Designed minibinder variants against L-2,4-diaminobutyric acid acetyltransferase

A single tryptophan, set in a strand among hydrophobic and polar neighbours, marks the site examined here on L-2,4-diaminobutyric acid acetyltransferase from Actinomycetes. All structures and binding outcomes below were computed, and none was tested by experiment.

Target sequence, possibly one domain of the enzyme: MEIVYREPTVSDASAAHELVAGTEELDLNSWYYYALMFRDFADTSMVVTVDDVFAGFVTGFVKPGDASTLFLWQTATTRDHGVAGLGLGLLTALVESVLADTGADFVEATVDPGNKAIGMQFRLLARALGADRVESPAFDAVEFAGLQHDEMTIRIGPLR

Starting 63-residue binder: SFRANFDDEAENNVKQLIKMAKEKEDKDGKTIEERFEDLLKDLMDDDEEAIEEFLKLYRAMMR

Co-folded model of the target and the binder:
């Protein structure tokens, strides 16, 4: 079983869009989001394949107002890839790649604090990176139509 | 927001933690479930609701 983590290209956008469209839990973005993220933010995004089959992705960017921080936007893996810890491996590979190429020293995401699986994933990521994990408020649900619960920021770092 | 497939990610997280429990040296004669629980509690710290949910999932996956 061969696992490959690589920088995406625009040709990966259709597979990422289809993956998210097939889920019930993720916010589906337009195909345009995946195309632009993989074209213009390829160096802060990543794709994973298993035996040459698309198995997942993560999109992200270095915050414009904070060059020390990689922000993770969306990630998903396919249901049938057969690899324990593939999602953790993908996030770890992206963070390590971005550290090598930029001055980033922190990684952040916003999450639903009621999503315990995502909570565990970021705790595992922090341990894999040997870094502290801090939670703080991100977005209050009362401020945004359609937001069902408050969002929390998870910030991991310093990554050294 | 950063979201993943809830049920698939929870099972993948449990599988990863089982892998870590199996790789951990068994100095105390602990079962895999006991080592899984130890790792889970260390990882999730004071989130008792999450610990209970993941233990239930582990047991369901193991039968």
């Amino acid at each position: 079983m061969e696992i490959v983590y690589r920088e995406p290209t625009v040709s990966d956008a259709s597979a990422a869009h289809e993956l998210v469209a097939g889920t019930e839990e993720l916010d589906l973005n337009s195909w345009y989001y995946y195309a632009l993220m993989f074209r213009d933010f390829a160096d802060t995004s990543m794709v994973v394949t298993v035996d040459d089959v698309f198995a997942g992705f993560v999109t992200g960017f270095v915050k414009p107002g904070d060059a020390s921080t990689l922000f993770l936007w969306q990630t998903a893996t396919t249901r049938d890839h057969g690899v324990a810890g593939l999602g953790l491996g993908l996030l770890t590979a992206l963070v390590e790649s971005v550290l090598a190429d930029t001055g980033a020293d922190f990684v952040e995401a916003t999450v639903d604090p009621g999503n315990k699986a995502i909570g565990m994933q970021f705790r595992l990521l922090a341990r894999a990176l040997g870094a502290d994990r801090v939670e703080s408020p991100a977005f209050d649900a009362v401020e945004f139509a359609g937001l069902q619960h408050d969002e929390m920021t998870i910030r991991i770092g310093p990554l050294r | 927001s950063f979201r993943a497939n809830f049920d698939d990610e929870a099972e993948n997280n449990v599988k990863q933690l089982i892998k870590m429990a199996k790789e951990k040296e068994d100095k105390d004669g602990k079962t895999i479930e006991e080592r899984f629980e130890d790792l889970l509690k260390d990882l999730m710290d004071d989130d008792e609701e999450a610990i209970e949910e993941f233990l239930k999932l582990y047991r369901a996956m193991m039968r």

In the starting model, the binder's N-terminal loop placed Phe2 among target Leu72, Thr75, Leu91, Ala109, Ile118 and Phe122, close to that tryptophan, Trp73. Binder helix 1 ran past target Arg79, Ala84 and Gly85. Helices 2 and 3 lay against the target helix bearing Lys116, Met120, Arg123, Leu124 and Arg127. Each variant was made from, and compared with, the best design so far, termed the baseline. All edits were in the binder.

(1) Variant p.Arg3Gln + p.Asn5Ser + p.Lys15Asn. Predicted outcome: loss of affinity. In the N-terminal loop, Gln3 exchanged the arginine's packing on target Leu26 for contacts with Asp27 and Gln74 and backbone hydrogen bonds to Trp73 and Thr75. Ser5 hydrogen-bonded to target Glu25 and the backbone of Thr75 and Thr77. In helix 1, Asn15 lost the lysine's contact with target Ala84. The mostly added contacts did not explain the loss, and the starting design remained the baseline.

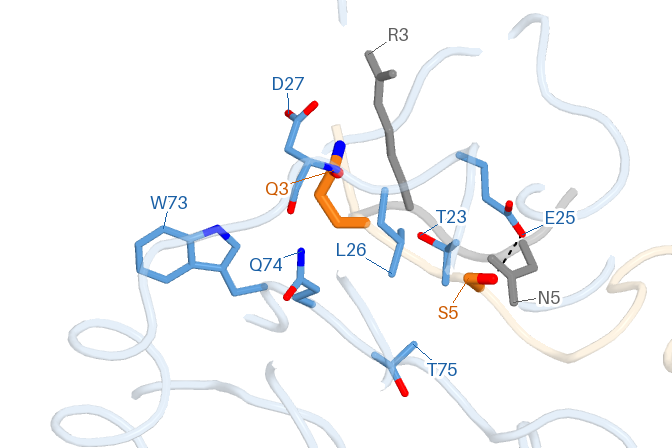
Edits p.Arg3Gln + p.Asn5Ser near target Glu25, Asp27 and Trp73, with old side chains gray, new ones orange and target residues blue. Only one of the repeated predictions is pictured each time, with dashes for its possible hydrogen bonds; only those that persist from model to model count as bonds in the text.

(2) Introduced into the binder, p.Phe2Arg + p.Leu43Tyr + p.Asp47Glu was a predicted setback for binding. The pose shifted. Arg2 left the hydrophobic pocket, lost the backbone bond to target Thr110 and only grazed Glu25. In helix 2, Tyr43 kept target Leu124 and Arg127 but lost Met120 and Arg123, while Glu47 switched its salt bridge from target Lys116 to Arg123. A charged group is costly to bury, which plausibly emptied the pocket, although no edit was isolated. None was kept.

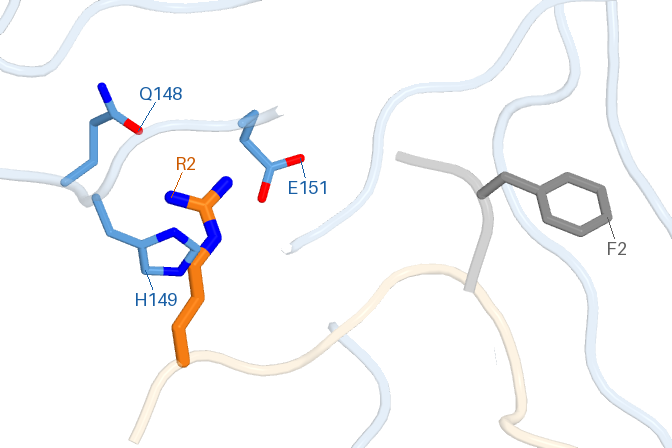
Edit p.Phe2Arg near target Gln148, His149 and Glu151, with the old binder laid onto the new pose.

(3) Following p.Asn13Gln + p.Asp42Ser + p.Glu53Lys + p.Phe54Val, the target was expected to be bound far worse than by the baseline. No reliable complex emerged. Previously, Asn13 had hydrogen-bonded to the backbone of target Ala117, Asp42 had paired with Arg127, Glu53 had grazed Lys116, and Phe54 had covered Lys116 and Met120. Removing acids from beside a basic helix while shrinking a hydrophobic contact may have been too much at once. The edits were discarded.

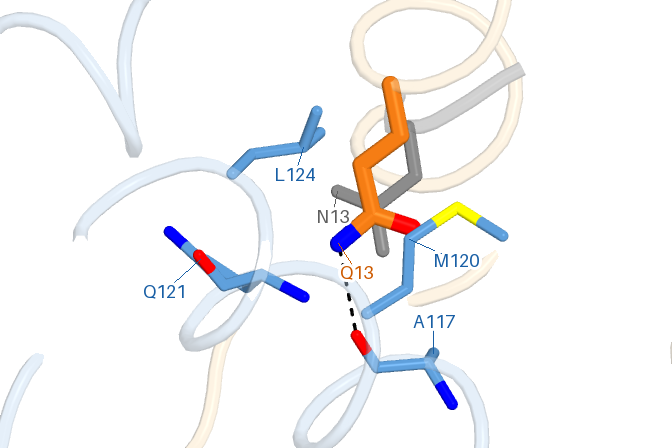
Edit p.Asn13Gln with target Ala117, Met120, Gln121 and Leu124.

(4) Status of p.Arg3Phe + p.Phe6Leu + p.Leu43Phe: predicted affinity diminished versus the baseline. Phe3 still packed on target Leu26 and added a backbone bond to Thr75. Leu6, in helix 1, settled on target Glu25, which the phenylalanine had only brushed. Phe43 reproduced the leucine's contacts with target Met120, Arg123, Leu124 and Arg127. These contacts offered no clear cause, and the baseline stood.

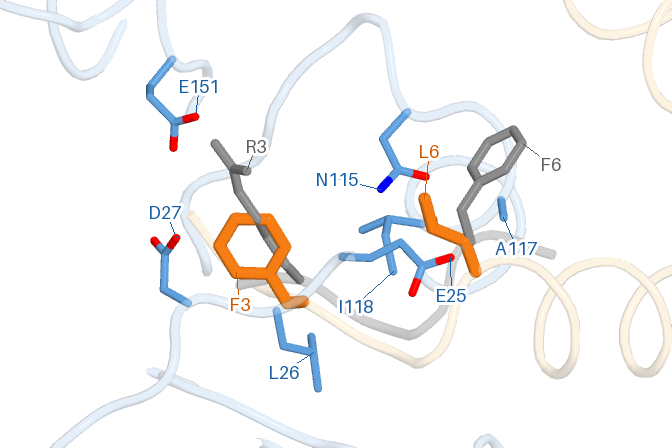
Edits p.Arg3Phe + p.Phe6Leu with target Glu25, Leu26, Asp27 and Asn115.

(5) When p.Arg3Gln + p.Leu40Ala was made, predicted binding fell steeply. The binder could not be placed with confidence. Arg3 had rested on target Leu26, and Leu40, in helix 2, had scarcely reached Met120. Gln3 had permitted a bound pose in variant 1, so the combination may have been responsible. Such light contacts did not account for the size of the loss, and the pair was dropped.

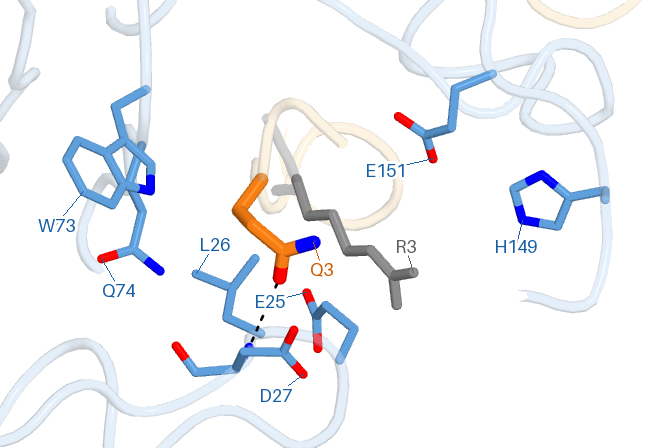
Edit p.Arg3Gln with target Leu26, Asp27, Trp73 and Gln74.

(6) Variant p.Asp8Asn + p.Gln16Met + p.Leu43Glu. Predicted outcome: a large loss of affinity. No dependable pose was found. Asn8 removed the charge that had paired with target Arg79, and Met16 replaced a glutamine lying on Gly85 and Leu88. Glu43 put a carboxylate where leucine had packed against target Met120 and Leu124. Despite the neighbouring arginines, that patch probably favoured a nonpolar side chain, though the three effects were inseparable. The baseline was unchanged.

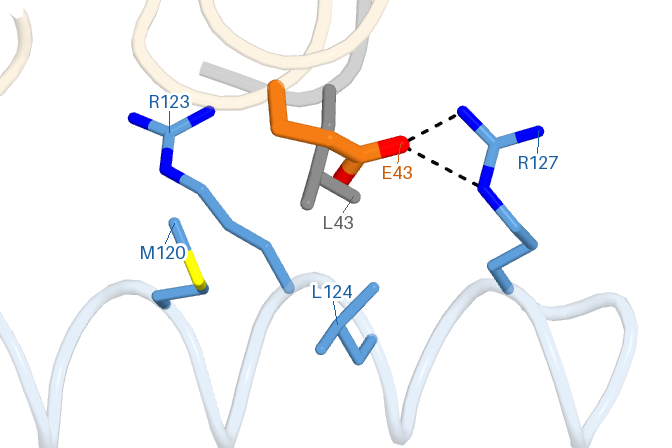
Edit p.Leu43Glu with target Met120, Arg123, Leu124 and Arg127.

(7) Introduced together, p.Arg3Glu + p.Asp42Gln amounted to a major predicted setback. The bound arrangement became uncertain. Glu3 reversed the charge of a residue packed on target Leu26, between the acidic Glu25 and Asp27, and Gln42 could not retain the aspartate's salt bridge to target Arg127. Poorer charge matching at either site was a possible explanation. Neither edit was retained.

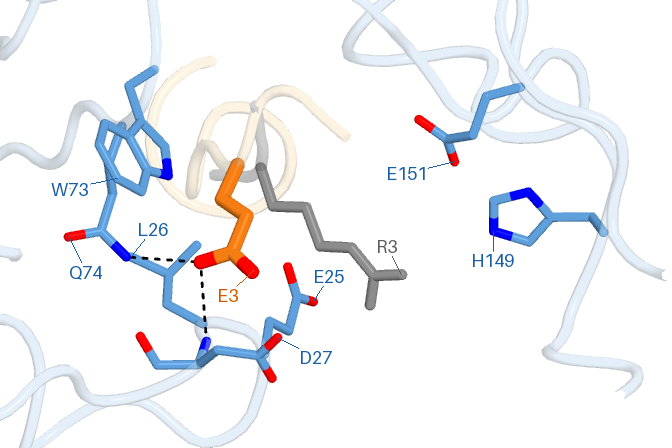
Edit p.Arg3Glu with target Glu25, Leu26, Asp27 and Glu151.

(8) Following p.Phe2Met + p.Phe6Lys + p.Asp8Asn, the target was predicted to be bound much less well than by the baseline. Modelling gave no trustworthy pose. Met2 replaced the ring in the target pocket with a flexible chain, and Lys6 added positive charge where phenylalanine had skimmed target Glu25 and Lys116. Asn8 again gave up the salt bridge to target Arg79. Its presence in variant 6 as well cast suspicion on it without establishing a cause. The set was rejected.

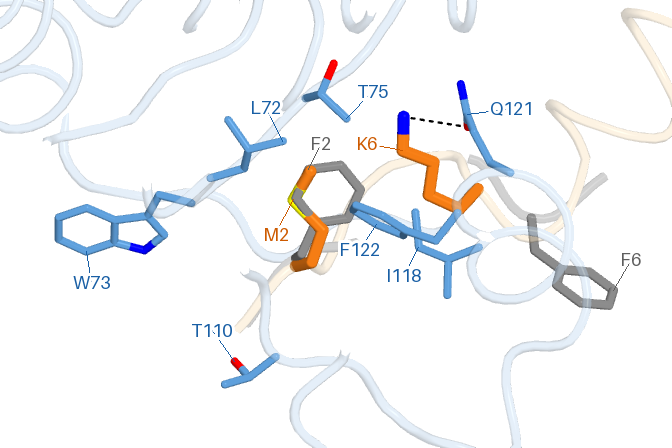
Edits p.Phe2Met + p.Phe6Lys with target Leu72, Trp73, Ile118 and Phe122.

(9) Status of p.Phe6Pro + p.Asn12Asp + p.Gln16Val + p.Glu53Met: predicted affinity improved over the baseline. Marginal contacts became firm, with Pro6 packing on target Glu25, Asp12 hydrogen-bonding to the Gly85 backbone and Met53, in helix 3, lying on Lys116. Val16 moved from target Gly85 and Leu88 to Leu124, and binder Met20 reached Arg127. Proline often suits the start of a helix, and valine suits a leucine surface, but credit could not be divided. All four edits entered the baseline.

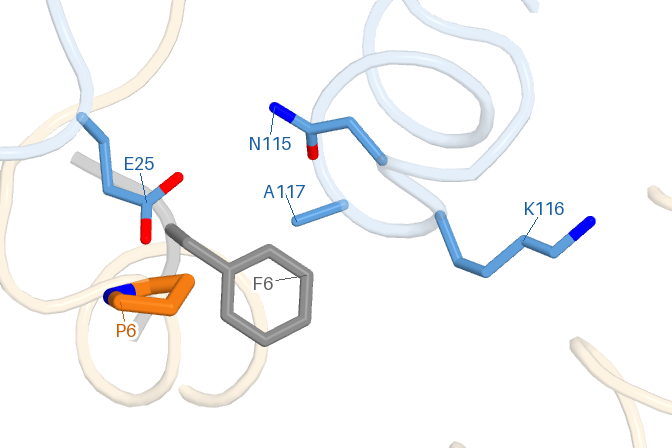
Edit p.Phe6Pro with target Glu25, Asn115, Lys116 and Ala117.

(10) When p.Phe2Ile + p.Asp12Asn + p.Leu17Met + p.Met20Ile was made, predicted binding stayed about level. In the model of the new baseline, Phe2 had only grazed target Ile118, whereas Ile2 filled the pocket and bonded to the Thr110 backbone. Asn12 lost the hydrogen bond to target Gly85, and binder Asp42 lost its salt bridge to Arg127. In helix 1, Met17 and Ile20 preserved packing on target Met120 and Arg127, respectively. Gains and losses may have cancelled, and the baseline was kept.

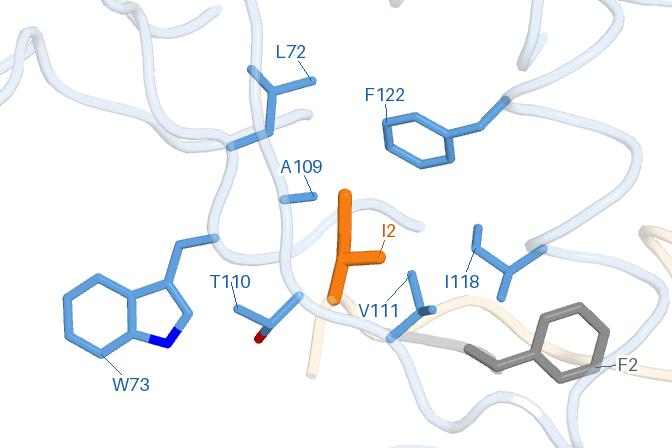
Edit p.Phe2Ile with target Leu72, Ala109, Ile118 and Phe122, with the old binder laid onto the new pose.

(11) Variant p.Glu9Val + p.Asn13Ser. Predicted outcome: gain of affinity. Both edits lay in helix 1. Glu9 had hardly met target Ala117 and Gln121, but Val9 packed on both and on Ile118. Ser13 gave up the bond to the target Ala117 backbone and rested on Met120. Binder Ser1 gained a hydrogen bond to target Glu151, and Arg3 one to the Trp73 backbone, although Met20 left Arg127. Smaller, uncharged side chains may have let the helix seat more closely. The pair was carried forward.

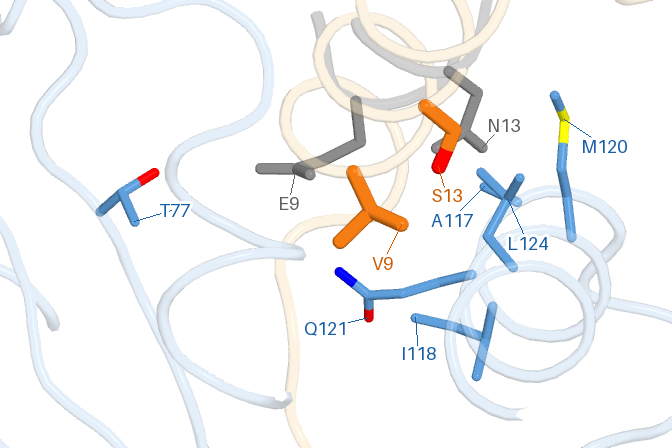
Edits p.Glu9Val + p.Asn13Ser with target Ala117, Ile118, Met120 and Gln121.

(12) Introduced into this baseline, p.Leu43Phe + p.Asp45Gly + p.Tyr58Phe was predicted to be roughly neutral for binding. Phe43 kept the leucine's contacts and extended to target Arg127, while Gly45, in a loop, lost the salt bridge to Arg123. Position 58 made no lasting target contact in either form. Binder Ser13 and Leu40 left target Met120, and Phe54 left Ala117. As in variant 4, the patch accommodated phenylalanine without evident benefit. The edits were not adopted.

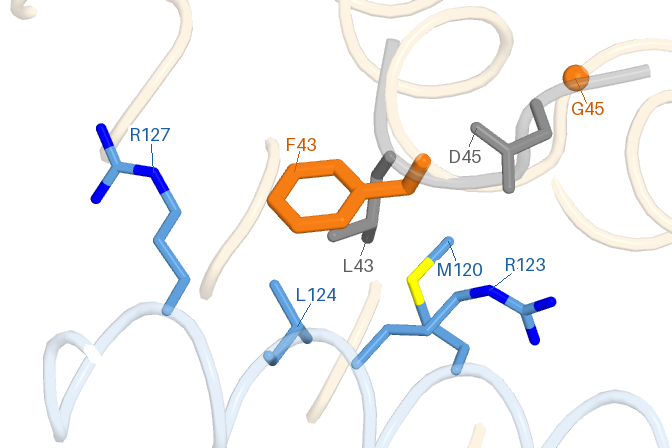
Edits p.Leu43Phe + p.Asp45Gly with target Met120, Arg123, Leu124 and Arg127.

(13) Following p.Asn5Ser + p.Lys19Gln, the target was expected to be bound about as well as by the baseline. Asn5 had only brushed target Arg79, whereas Ser5 hydrogen-bonded to Glu25, which binder Asp7 now also touched. Position 19, in helix 1, stayed clear of the target. A surface hydrogen bond competes with water and may therefore have added little. The baseline did not change.

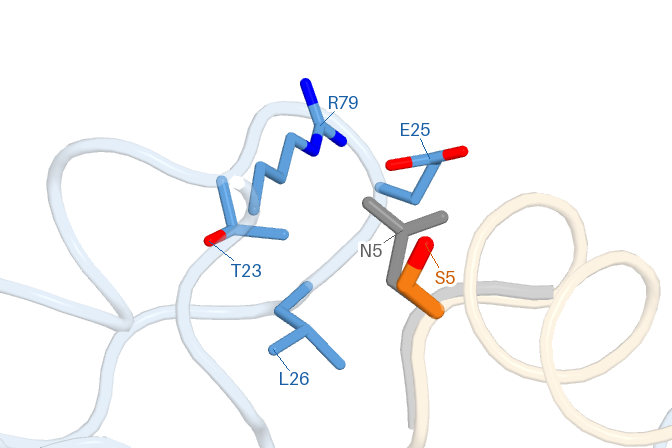
Edit p.Asn5Ser with target Thr23, Glu25, Leu26 and Arg79.

(14) Status of p.Lys15Asn + p.Lys19Gln + p.Leu40Ala: predicted affinity rose above that of the baseline. Asn15 kept the contact with target Ala84, Gln19 just reached it, and Ala40 largely withdrew from Met120. Binder Met20 regained target Arg127, while Ser13 lost Met120, Asp42 its bridge to Arg127 and Asp47 its packing on Lys116. The contacts did not explain the gain, although shedding two lysines might have suited a site rich in basic residues. Each edit had appeared earlier in an unadopted variant, suggesting that context mattered. All three were carried forward.

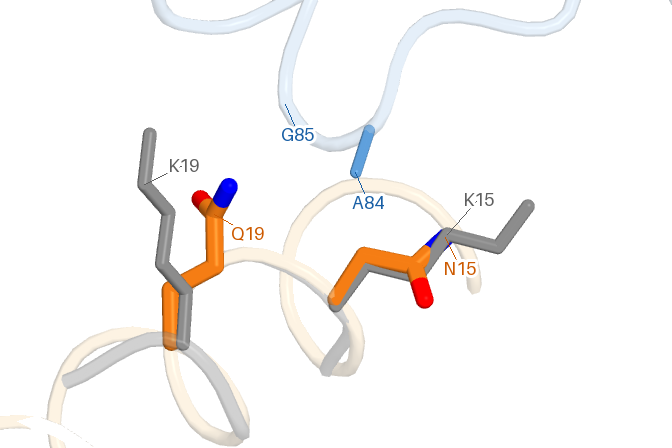
Edits p.Lys15Asn + p.Lys19Gln with target Ala84 and Gly85.

(15) When p.Gln19Val + p.Ala50Asp was made, predicted binding dropped sharply. Val19, like the glutamine, only grazed target Ala84. In helix 3, Asp50 kept the alanine's packing on target Lys116 and formed a salt bridge to it, but binder Asp47 lost its own. Binder Asp42 recovered target Arg127 and Asn5 touched Glu25. The lysine had thus merely changed partners, and crowding another acid near Asp47 and Glu49 of the binder may have been costly. Both edits were discarded.

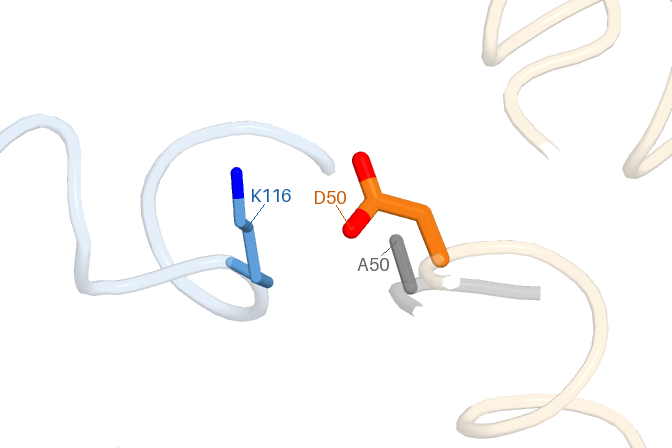
Edit p.Ala50Asp with target Lys116.

(16) Variant p.Arg3Phe + p.Val9Phe + p.Leu43Ala + p.Asp45Val. Predicted outcome: a large loss of affinity. Phe3 forfeited the salt bridge that Arg3 now made to target Asp27, along with the Trp73 backbone bond. Phe9 turned from target Ala117 and Ile118 towards Thr75 and Gly87, and binder Phe2 also lost Ile118. Ala43 no longer packed on target Arg123 or Leu124, and Val45 lost the bridge to Arg123. New hydrogen bonds from binder Asp12 and Ser13 to target Gln121 apparently could not compensate. The baseline was retained.

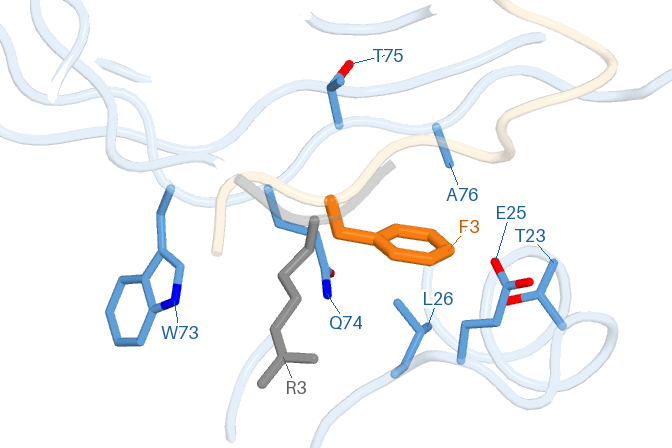
Edit p.Arg3Phe with target Leu26, Trp73, Gln74 and Thr75.

(17) Introduced into the baseline, p.Asn15Ser + p.Val16Gln was a setback for modelled binding. Ser15 stayed on target Ala84 and added a hydrogen bond to the Gly85 backbone. Gln16, the starting residue, touched only target Leu88, whereas valine had spanned Leu88 and Leu124. Binder Asp7 also approached the like-charged target Glu25. Weaker hydrophobic packing would agree with variant 9, though neither variant isolated position 16. The pair was not kept.

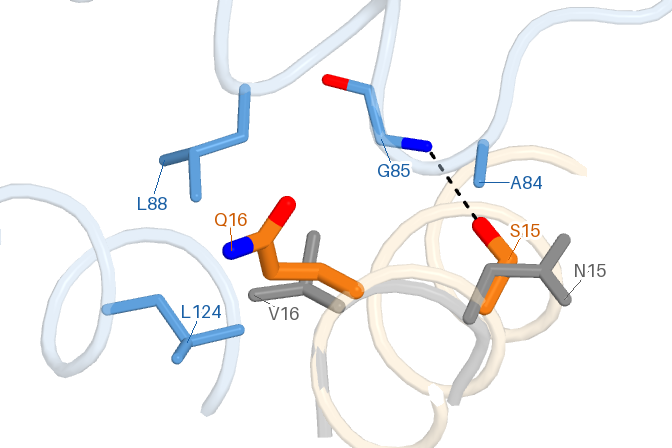
Edits p.Asn15Ser + p.Val16Gln with target Ala84, Gly85, Leu88 and Leu124.

(18) Following p.Ser13Tyr + p.Gln19Met, the target was predicted to be bound far worse than by the baseline. Met19 remained marginal at target Ala84. Where serine had made only light contact, Tyr13 packed on target Leu88, Met120, Gln121 and Leu124 and hydrogen-bonded to Gln121. However, binder Ser1 lost target Glu151, and Arg3 lost Gln74 and the Trp73 backbone bond. The bulky ring may have wedged helix 1 outward and loosened the N-terminal loop. Neither edit was adopted.

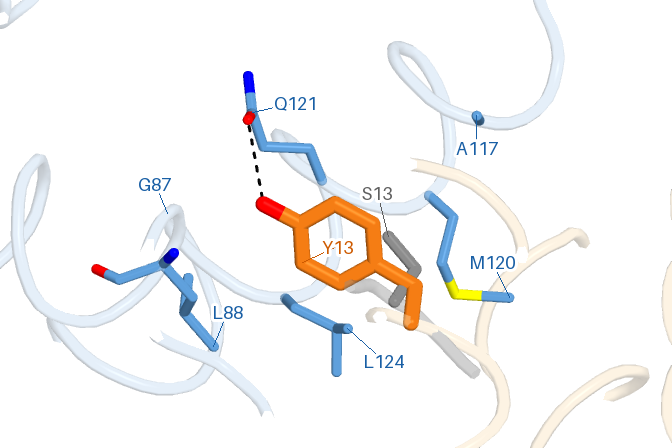
Edit p.Ser13Tyr with target Leu88, Met120, Gln121 and Leu124.

(19) Status of p.Asp12Trp + p.Met44Leu + p.Ala50Tyr: predicted affinity greatly diminished versus the baseline. No credible pose remained. Asp12 had hydrogen-bonded to the backbone of target Leu86, Gly87 and Leu88 at the start of a helix, where exposed amides welcome a carboxylate and an indole is a poor substitute. Met44 had packed on target Met120 and Arg123, and Ala50 on Lys116. Excess bulk was a plausible cause, but no single edit could be blamed, and all were dropped.

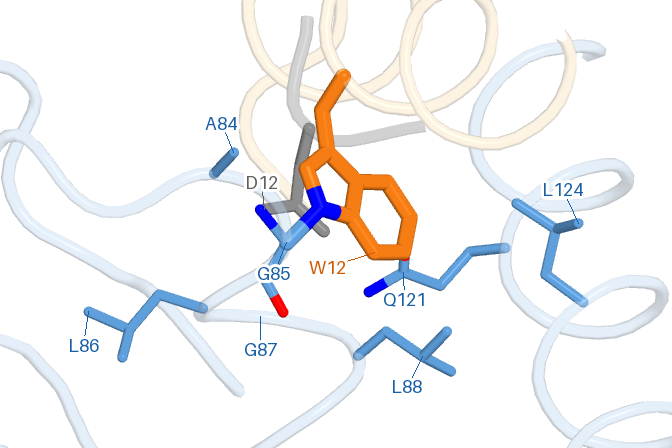
Edit p.Asp12Trp with target Gly85, Leu86, Gly87 and Leu88.

The best design overall was variant 14, which accumulated p.Phe6Pro + p.Glu9Val + p.Asn12Asp + p.Asn13Ser + p.Lys15Asn + p.Gln16Val + p.Lys19Gln + p.Leu40Ala + p.Glu53Met. It was predicted to bind far better than the starting design, with a confidently modelled interface.

Final sequence: SFRANPDDVAEDSVNVLIQMAKEKEDKDGKTIEERFEDLAKDLMDDDEEAIEMFLKLYRAMMR

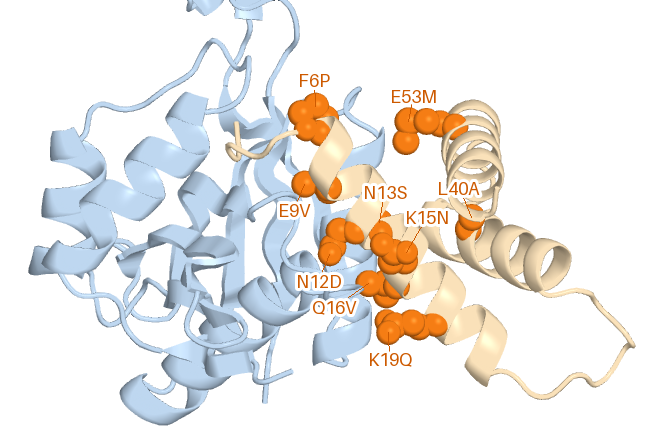
The whole final complex, with the target pale blue, the binder pale orange and side chains that differ from the start as orange spheres.

Because edits always came in groups, the preferences at individual positions remained inferences. At the binder's N-terminus, the predictions favoured a hydrophobic residue at position 2, phenylalanine or possibly isoleucine, in the target pocket around Leu72, Ile118 and Phe122. Beside it, they favoured Arg3, paired with target Asp27 and bonded through its backbone to Trp73 and Thr75. Along helix 1, they favoured Asp8 against target Arg79, Asp12 at the Leu86 to Leu88 backbone, a small residue at position 13, and compact valines at 9 and 16 against target Ile118 and the Leu88 and Leu124 pair, respectively.

On the target's basic helix, the predictions favoured nonpolar packing with acids at the rim. Binder Leu17, Leu43, Met44 and Phe54 covered target Met120, Ala50 and Met53 lay on Lys116, and Asp45 and Asp47 paired with Arg123 and Lys116. They disfavoured variants with a charge at position 2, an acid at 3, 43 or 50, a neutralised Asp8, or a large aromatic at 9, 12, 13 or 50. Added contacts alone did not ensure better predicted binding.